Changes to a minibinder against a putative plastid-lipid-associated protein

A tryptophan on a target strand, near a group of phenylalanines, marked the binding site on putative plastid-lipid-associated protein 11, chloroplastic, from Triticinae. The sequence used may be one domain of that protein. All structures and binding effects described here were model predictions, not experimental findings.

Target: MASGNKVKVTVVPNQIARGLETQSAPSRLADIVSCIDALAASAPDADTVSDAAKLSGTWRLLWTTEQEQLFIVRNAPTFRTAAGDVLQVIDVPGGSLNNVITFPPSGAFVVNGSIEIQPPQRVNFRFTRAMLKGGNWEVPFPPFGKGWFDTVYLDDEIRVAKDIRGDYLVVERAPYSWNG

Starting 94-residue minibinder: DDDDEEVRIDIELDVPGLDIDDDGDLVIEVPARIVIRRDDDDEVEVVEIELLVTERGGRIVGEFLPPPEVNALVIFAVRVVMELVEEIVRRLLQ

In silico complex, binder last:
Amino acid sequence: MASGNKVKVTVVPNQIARGLETQSAPSRLADIVSCIDALAASAPDADTVSDAAKLSGTWRLLWTTEQEQLFIVRNAPTFRTAAGDVLQVIDVPGGSLNNVITFPPSGAFVVNGSIEIQPPQRVNFRFTRAMLKGGNWEVPFPPFGKGWFDTVYLDDEIRVAKDIRGDYLVVERAPYSWNG
Amino acid sequence: DDDDEEVRIDIELDVPGLDIDDDGDLVIEVPARIVIRRDDDDEVEVVEIELLVTERGGRIVGEFLPPPEVNALVIFAVRVVMELVEEIVRRLLQ
Repeated sequence: MASGNKVKVTVVPNQIARGLETQSAPSRLADIVSCIDALAASAPDADTVSDAAKLSGTWRLLWTTEQEQLFIVRNAPTFRTAAGDVLQVIDVPGGSLNNVITFPPSGAFVVNGSIEIQPPQRVNFRFTRAMLKGGNWEVPFPPFGKGWFDTVYLDDEIRVAKDIRGDYLVVERAPYSWNG
Repeated sequence: DDDDEEVRIDIELDVPGLDIDDDGDLVIEVPARIVIRRDDDDEVEVVEIELLVTERGGRIVGEFLPPPEVNALVIFAVRVVMELVEEIVRRLLQ
């Protein structure tokens, strides 16, 4: 005699998140965009992508207008107790770009992609796989997106990019390496 | 900026089915219904899926059919579902 029981769970995902809420404050958007455009104009032909070691690394989000990455910021109240860092992991020798949202202590949403470097500033990309990972499980999601971004500024600590849609990205080199 | 709104996620996992695939691997089939509600009535999202769960090398792989939408609330709900599934599978393998 089988006694199958449904499992019902009601979850109210609200909690504390302060830093992510200021990311999309509209009163400062135009000022930040103007600063990035001025930065780009100061060296419009700089080769920012040919130094594979300098471009490669784990980059951590500071600021963006890009809608796919803003999905974390827009929904911060839903994720605020679980969300960690938003990362771009670039491996130029391996030809890969991975967008990562961490969920401490051990989870992540990972979007894998391939890249092609097009000097002086362009990286072409195509996302090929997406997955949500927990400690001992994973779930595939449909992959989405292809395009390019121009790296308008790069030093050892900061990368600034503008993409095909006119969106901006500011990242710092993370104090750790993502290897997952 | 008022954050008093609540989001409610109701998750219902139906009775699991067991099967063996063509390669001889155990597959656990879990029908699931996920209902996401915001306090304002304009944001109700219903996800009805079948979850195919396999275990390989000590790892659990959950394939949602249809594949889940890339949406913050859906991603959060999928995490909750898989934490429940991981616990169920862990107990079955004791």

The binder's first strand paired with target V7, V9 and V11, and its fifth strand with target N136 and E138. Its helix lay against target F79, F103, F109, L132, W137 and F141. Each design was made from, and compared with, the best so far, called the template.

Design 1 carried L13V+I75F. Binder L13 had paired backbones with target V7 and packed against it, while helix residue I75 touched target F109, L132 and F141. Predicted binding was essentially unchanged, and the template stayed. V13 made no steady contact, and F75 traded target L132 for target I72. The hydrophobic patch appeared able to accommodate a ring.

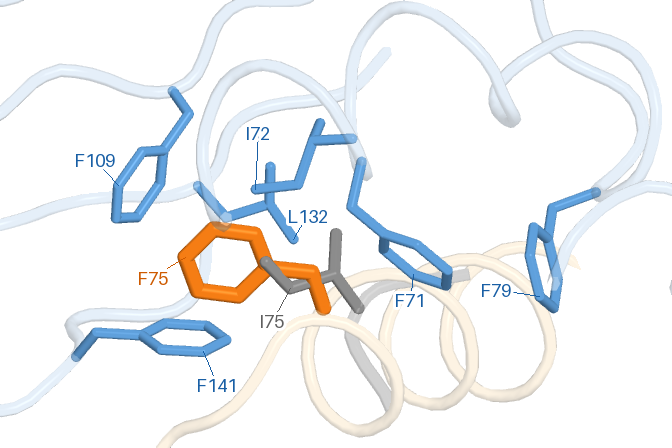
I75F near target F109, L132 and F141, with the old side chain gray, the new one orange and target residues blue. Each close-up shows one of several predicted models, with close polar atoms joined by dashes; some don't hold up in repeat predictions, and the text doesn't count them.

Design 2 combined D10L+V15S. In the binder's first strand, D10 had hydrogen-bonded to target T10, and loop residue V15 had grazed target N5. Predicted binding was weaker, so both changes were dropped. Neither new residue held a contact. A leucine side chain cannot hydrogen-bond, which may have mattered, although V15S could equally have been responsible.

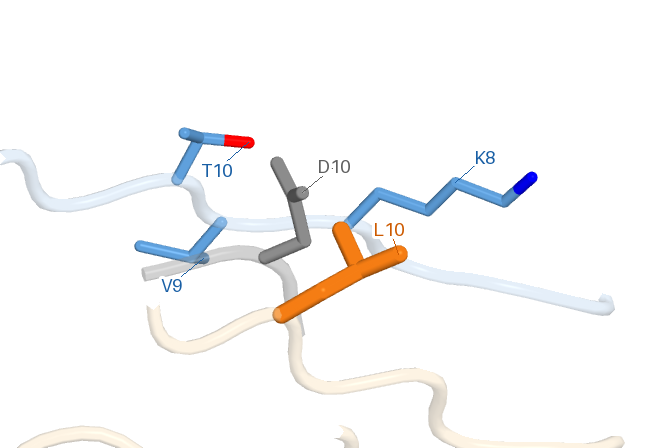
D10L beside target K8, V9 and T10.

Design 3, I11T+I60V, altered both pairing strands. Binder I11 had formed backbone hydrogen bonds with target V9, and I60 with target N136 and E138 while also packing on W137. Predicted binding was far weaker, and the pair was discarded. No reliable complex emerged. Both changes removed hydrophobic bulk, which may have been needed to support the strand pairing.

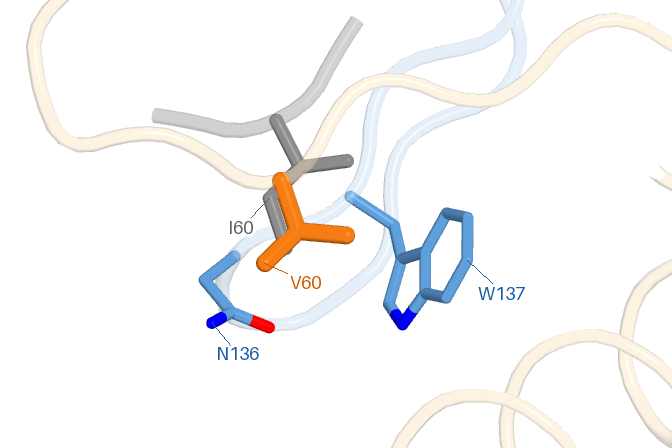
I60V beside target N136 and W137.

Design 4 introduced I75L+E86Q into the helix, where I75 had touched target F109, L132 and F141, and E86 had rested on target W137. The template was kept because predicted binding became much weaker. With no dependable pose to examine, the effects of altered branching and lost charge could not be separated.

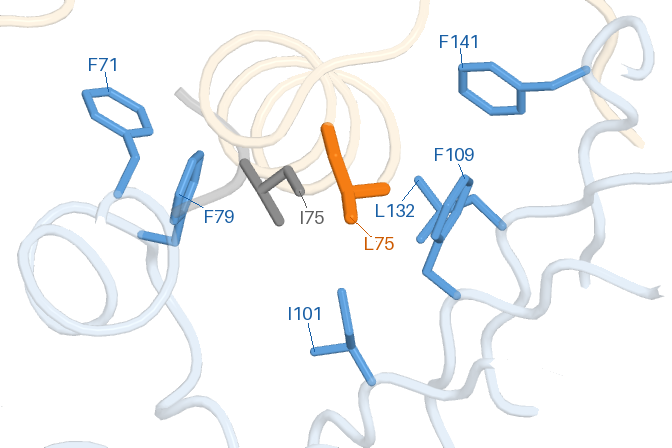
I75L among target F109, L132 and F141.

Design 5 carried D3H+D10S. Binder loop residue D3 had been near the like-charged target E21, and D10 had bonded to target T10. This gave weaker predicted binding and was not retained. Neither replacement made a steady contact, the binder shifted, and its E12 lost a salt bridge to target K6. Any relief of charge repulsion was apparently outweighed.

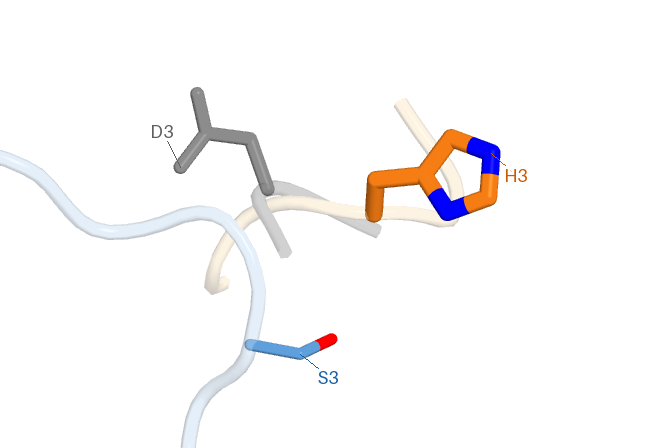
D3H near target S3, with the old binder laid onto the new pose.

Design 6 tested V7Y+A72I. Binder V7, in the first strand, had only brushed target V11 and P13, and helix residue A72 had touched target N75. Predicted binding was stronger, and this design became the template. Binder Y7 packed on target F71. Binder I72 packed on target F71 and I72 and made a backbone hydrogen bond to target E68. Both larger side chains reached hydrophobic surface on a target helix, a plausible source of the gain.

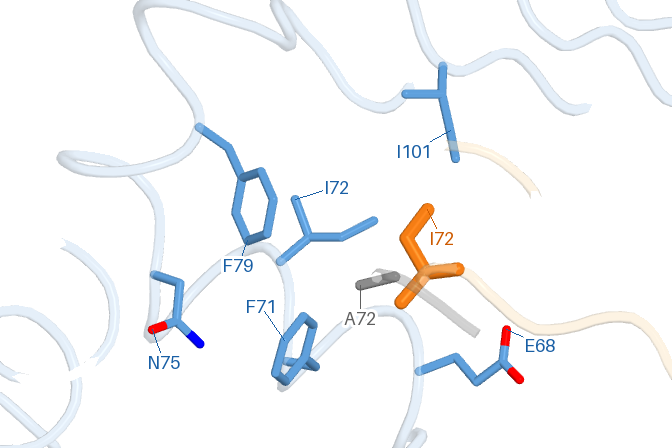
A72I beside target E68, F71, I72 and N75.

Design 7, Y7V+R79Y, restored the original valine and altered the middle of the helix. Binder Y7 had touched target F71, and R79 had lain against target F103 and W137. The pair produced stronger predicted binding and was carried forward as the new template. Binder V7 packed on target P13, while Y79 kept the arginine's partners and added target L132. An aromatic ring probably suited this nonpolar pocket better than a charged chain, though the reversion may have contributed.

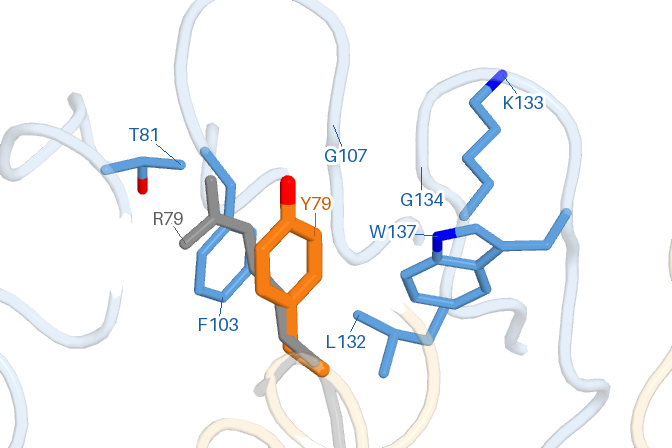
R79Y among target F103, L132 and W137.

Design 8 enlarged two first-strand residues with V7I+L13F. Binder V7 had contacted target P13, and L13 had paired with target V7. Predicted binding stayed about level, leaving the template in place. Binder I7 reached target F71, but F13 lost the backbone pairing and only skimmed target N5 and V7. The gain and loss may have cancelled.

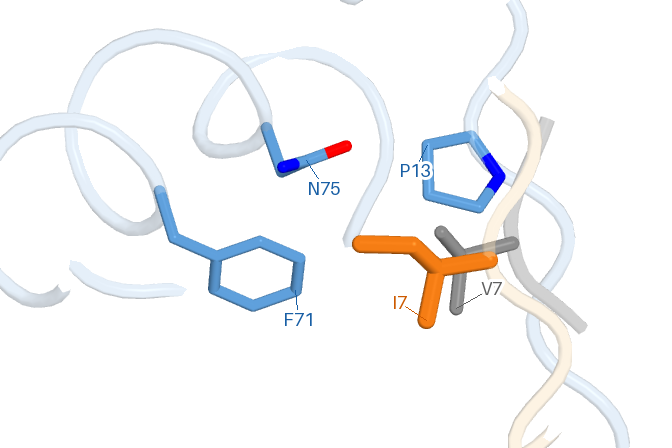
V7I near target P13, F71 and N75.

Design 9 carried I9L+F76L. Binder I9 had paired with target V11, and helix residue F76 had packed on target F79. There was little difference in predicted binding, and neither change was adopted. L9 had no steady contact, and L76 touched target F103 instead. A smaller hydrophobic residue seemed adequate at binder position 76.

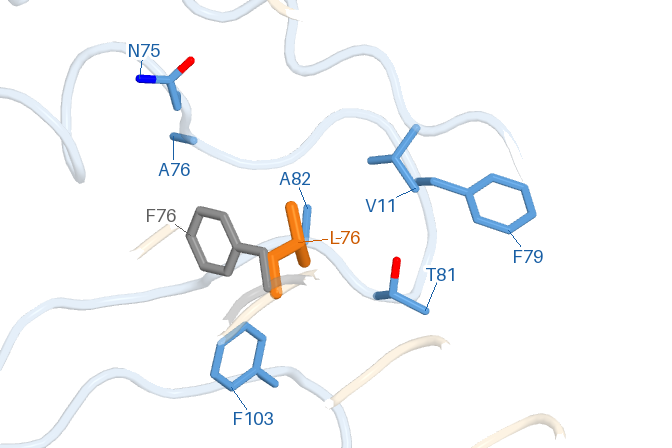
F76L near target F79 and F103.

Design 10 made the first-strand changes D10G+D14V. Binder D10 had bonded to target T10, and D14 had lightly touched target N5. Predicted binding was about the same, so the template stood. The pose shifted, and neither new residue held a contact. The bond to target T10 therefore looked dispensable in this template, and its loss alone was a doubtful explanation for designs 2 and 5.

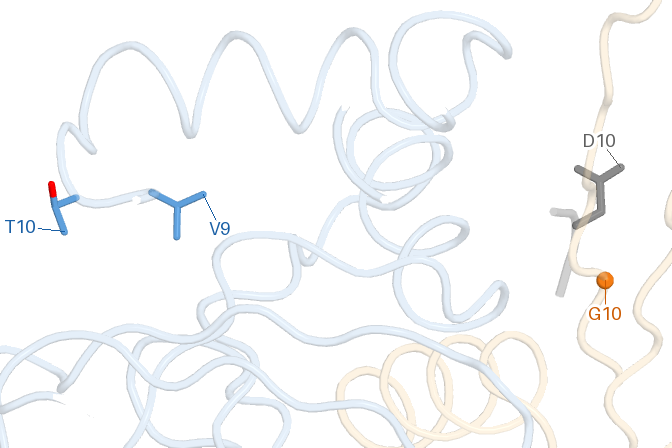
D10G beside target V9 and T10.

Design 11 changed adjacent helix residues with V78F+Y79H. Binder V78 had packed on target L132 and F141, and Y79 on target F103, L132 and W137. Far weaker predicted binding ruled the pair out. H79 kept the tyrosine's partners, but F78 lost target L132, and binder I75 lost target F141. The bulky phenylalanine may have disturbed the helix packing, with the smaller, more polar histidine possibly adding to the cost.

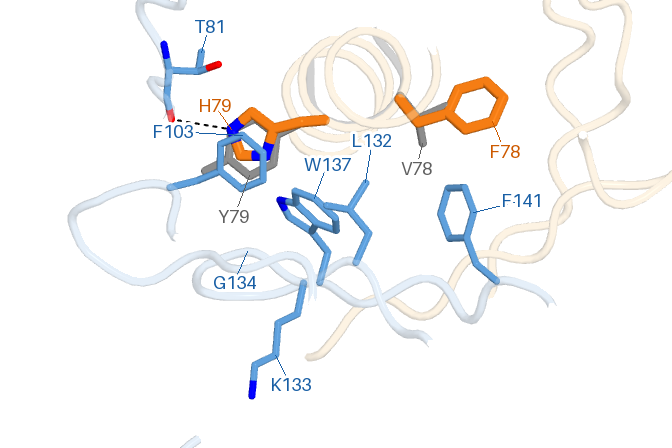
V78F+Y79H among target F103, L132, W137 and F141.

Design 12 combined I72K+E87W in the helix. Binder I72 had packed on target F71 and I72, whereas E87 had no steady partner. Predicted binding was weaker than the template's, and the changes were set aside. K72 touched target E68, I72 and I101 but lost F71, and W87 found no partner. A charged residue was probably a poorer match for that hydrophobic surface.

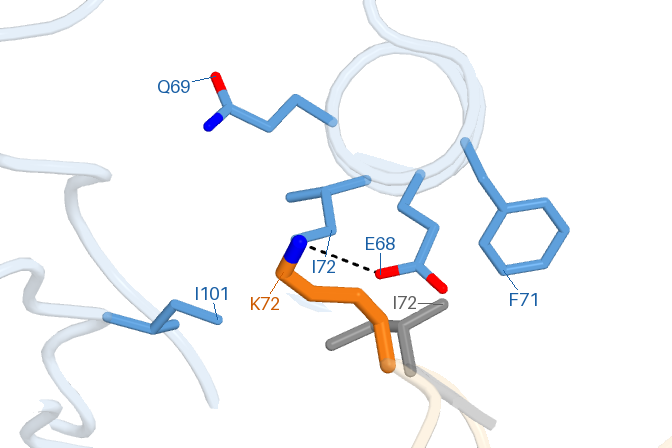
I72K near target E68, F71, I72 and I101.

Design 13 carried I11M+Y79K. Binder I11 had paired with and packed on target V9, and Y79 had contacted target F103, L132 and W137. The result was weaker predicted binding, and the template remained. The pose shifted and M11 lost steady contact. K79 hydrogen-bonded to target T81 and still touched F103 and W137, but not L132. Loss of either the strand pairing or the ring could have been responsible.

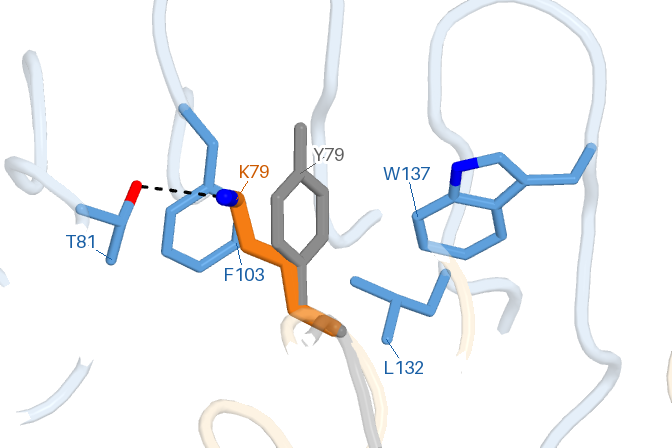
Y79K near target T81, F103, L132 and W137, with the old binder laid onto the new pose.

Design 14 tested F76M+V78F. Binder F76 had rested on target F79, and V78 on target L132 and F141. Predicted binding weakened, and the pair was not kept. M76 preserved its contact, but F78 again lost target L132, and binder I75 again lost target F141. The repeated pattern suggested that phenylalanine was too large at position 78.

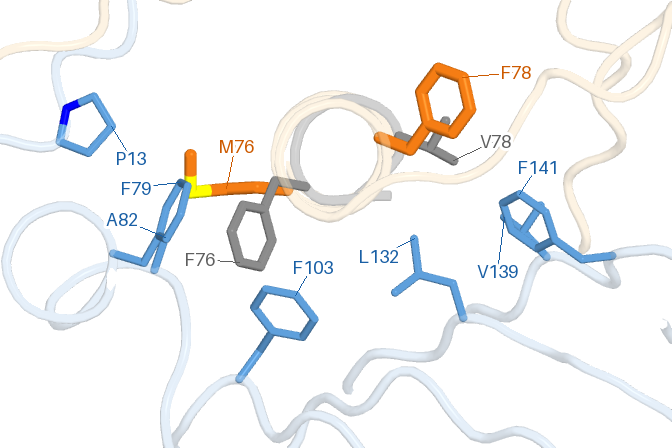
F76M+V78F near target F79, L132 and F141.

Design 15 shortened two side chains with E12D+Y79A. Binder strand residue E12 had packed on target K8, and Y79 on target F103, L132 and W137. These changes were also dropped, as predicted binding was weaker. D12 made only glancing contact with target K6, V7 and K8, and A79 retained just W137. Both replacements were probably too short to preserve the packing.

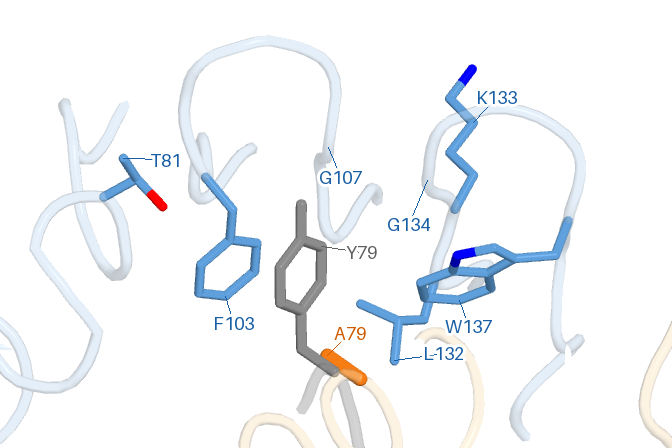
Y79A near target F103, L132 and W137.

Design 16 carried F76L+E87N in the helix. Binder F76 had touched target F79, and E87 had no lasting contact. Predicted binding was comparable, and the template was retained. L76 kept the contact with target F79, while N87 made none. As in design 9, position 76 did not seem to need a ring.

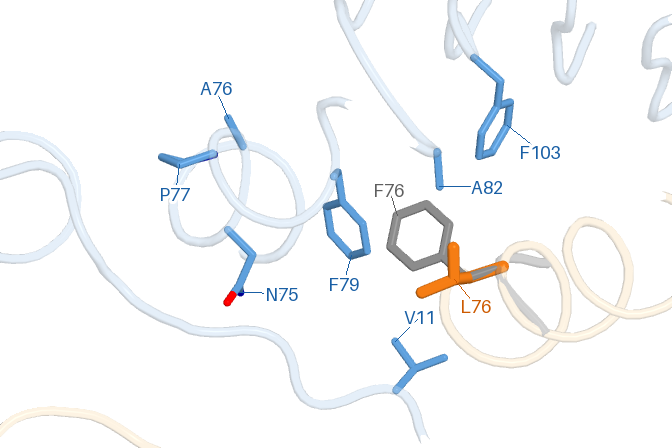
F76L near target F79 and F103.

Design 7 was the best overall. It differed from the start only by A72I+R79Y, yet its predicted binding was far stronger and its modelled interface was confident.

Final sequence: DDDDEEVRIDIELDVPGLDIDDDGDLVIEVPARIVIRRDDDDEVEVVEIELLVTERGGRIVGEFLPPPEVNILVIFAVYVVMELVEEIVRRLLQ

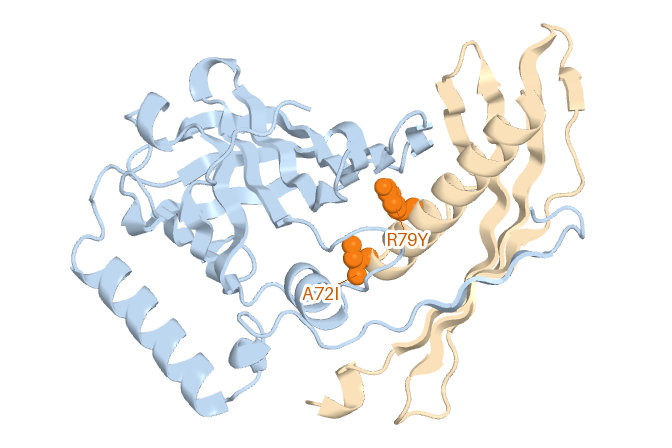
The final complex, with the target pale blue, the binder pale orange and the side chains that differ from the start as orange spheres.

The predictions favored a binder that paired strands with target V7 to V11 and N136 to E138 and laid a hydrophobic helix face across the aromatic site. On that face they favored isoleucine at binder position 72 against target F71 and I72, and tyrosine at 79 against target F103, L132 and W137. Binder I75 and a compact V78 covered target L132 and F141, while M82 and E86 met target W137. Position 76 accepted phenylalanine or leucine, and isoleucine was the safer choice at strand positions 11 and 60.

The predictions disfavored designs with lysine at binder position 72, phenylalanine at 78, or histidine, lysine or alanine at 79, as well as the pairs I11T+I60V and I75L+E86Q. Because every design carried paired changes, these preferences for individual residues remained inferences.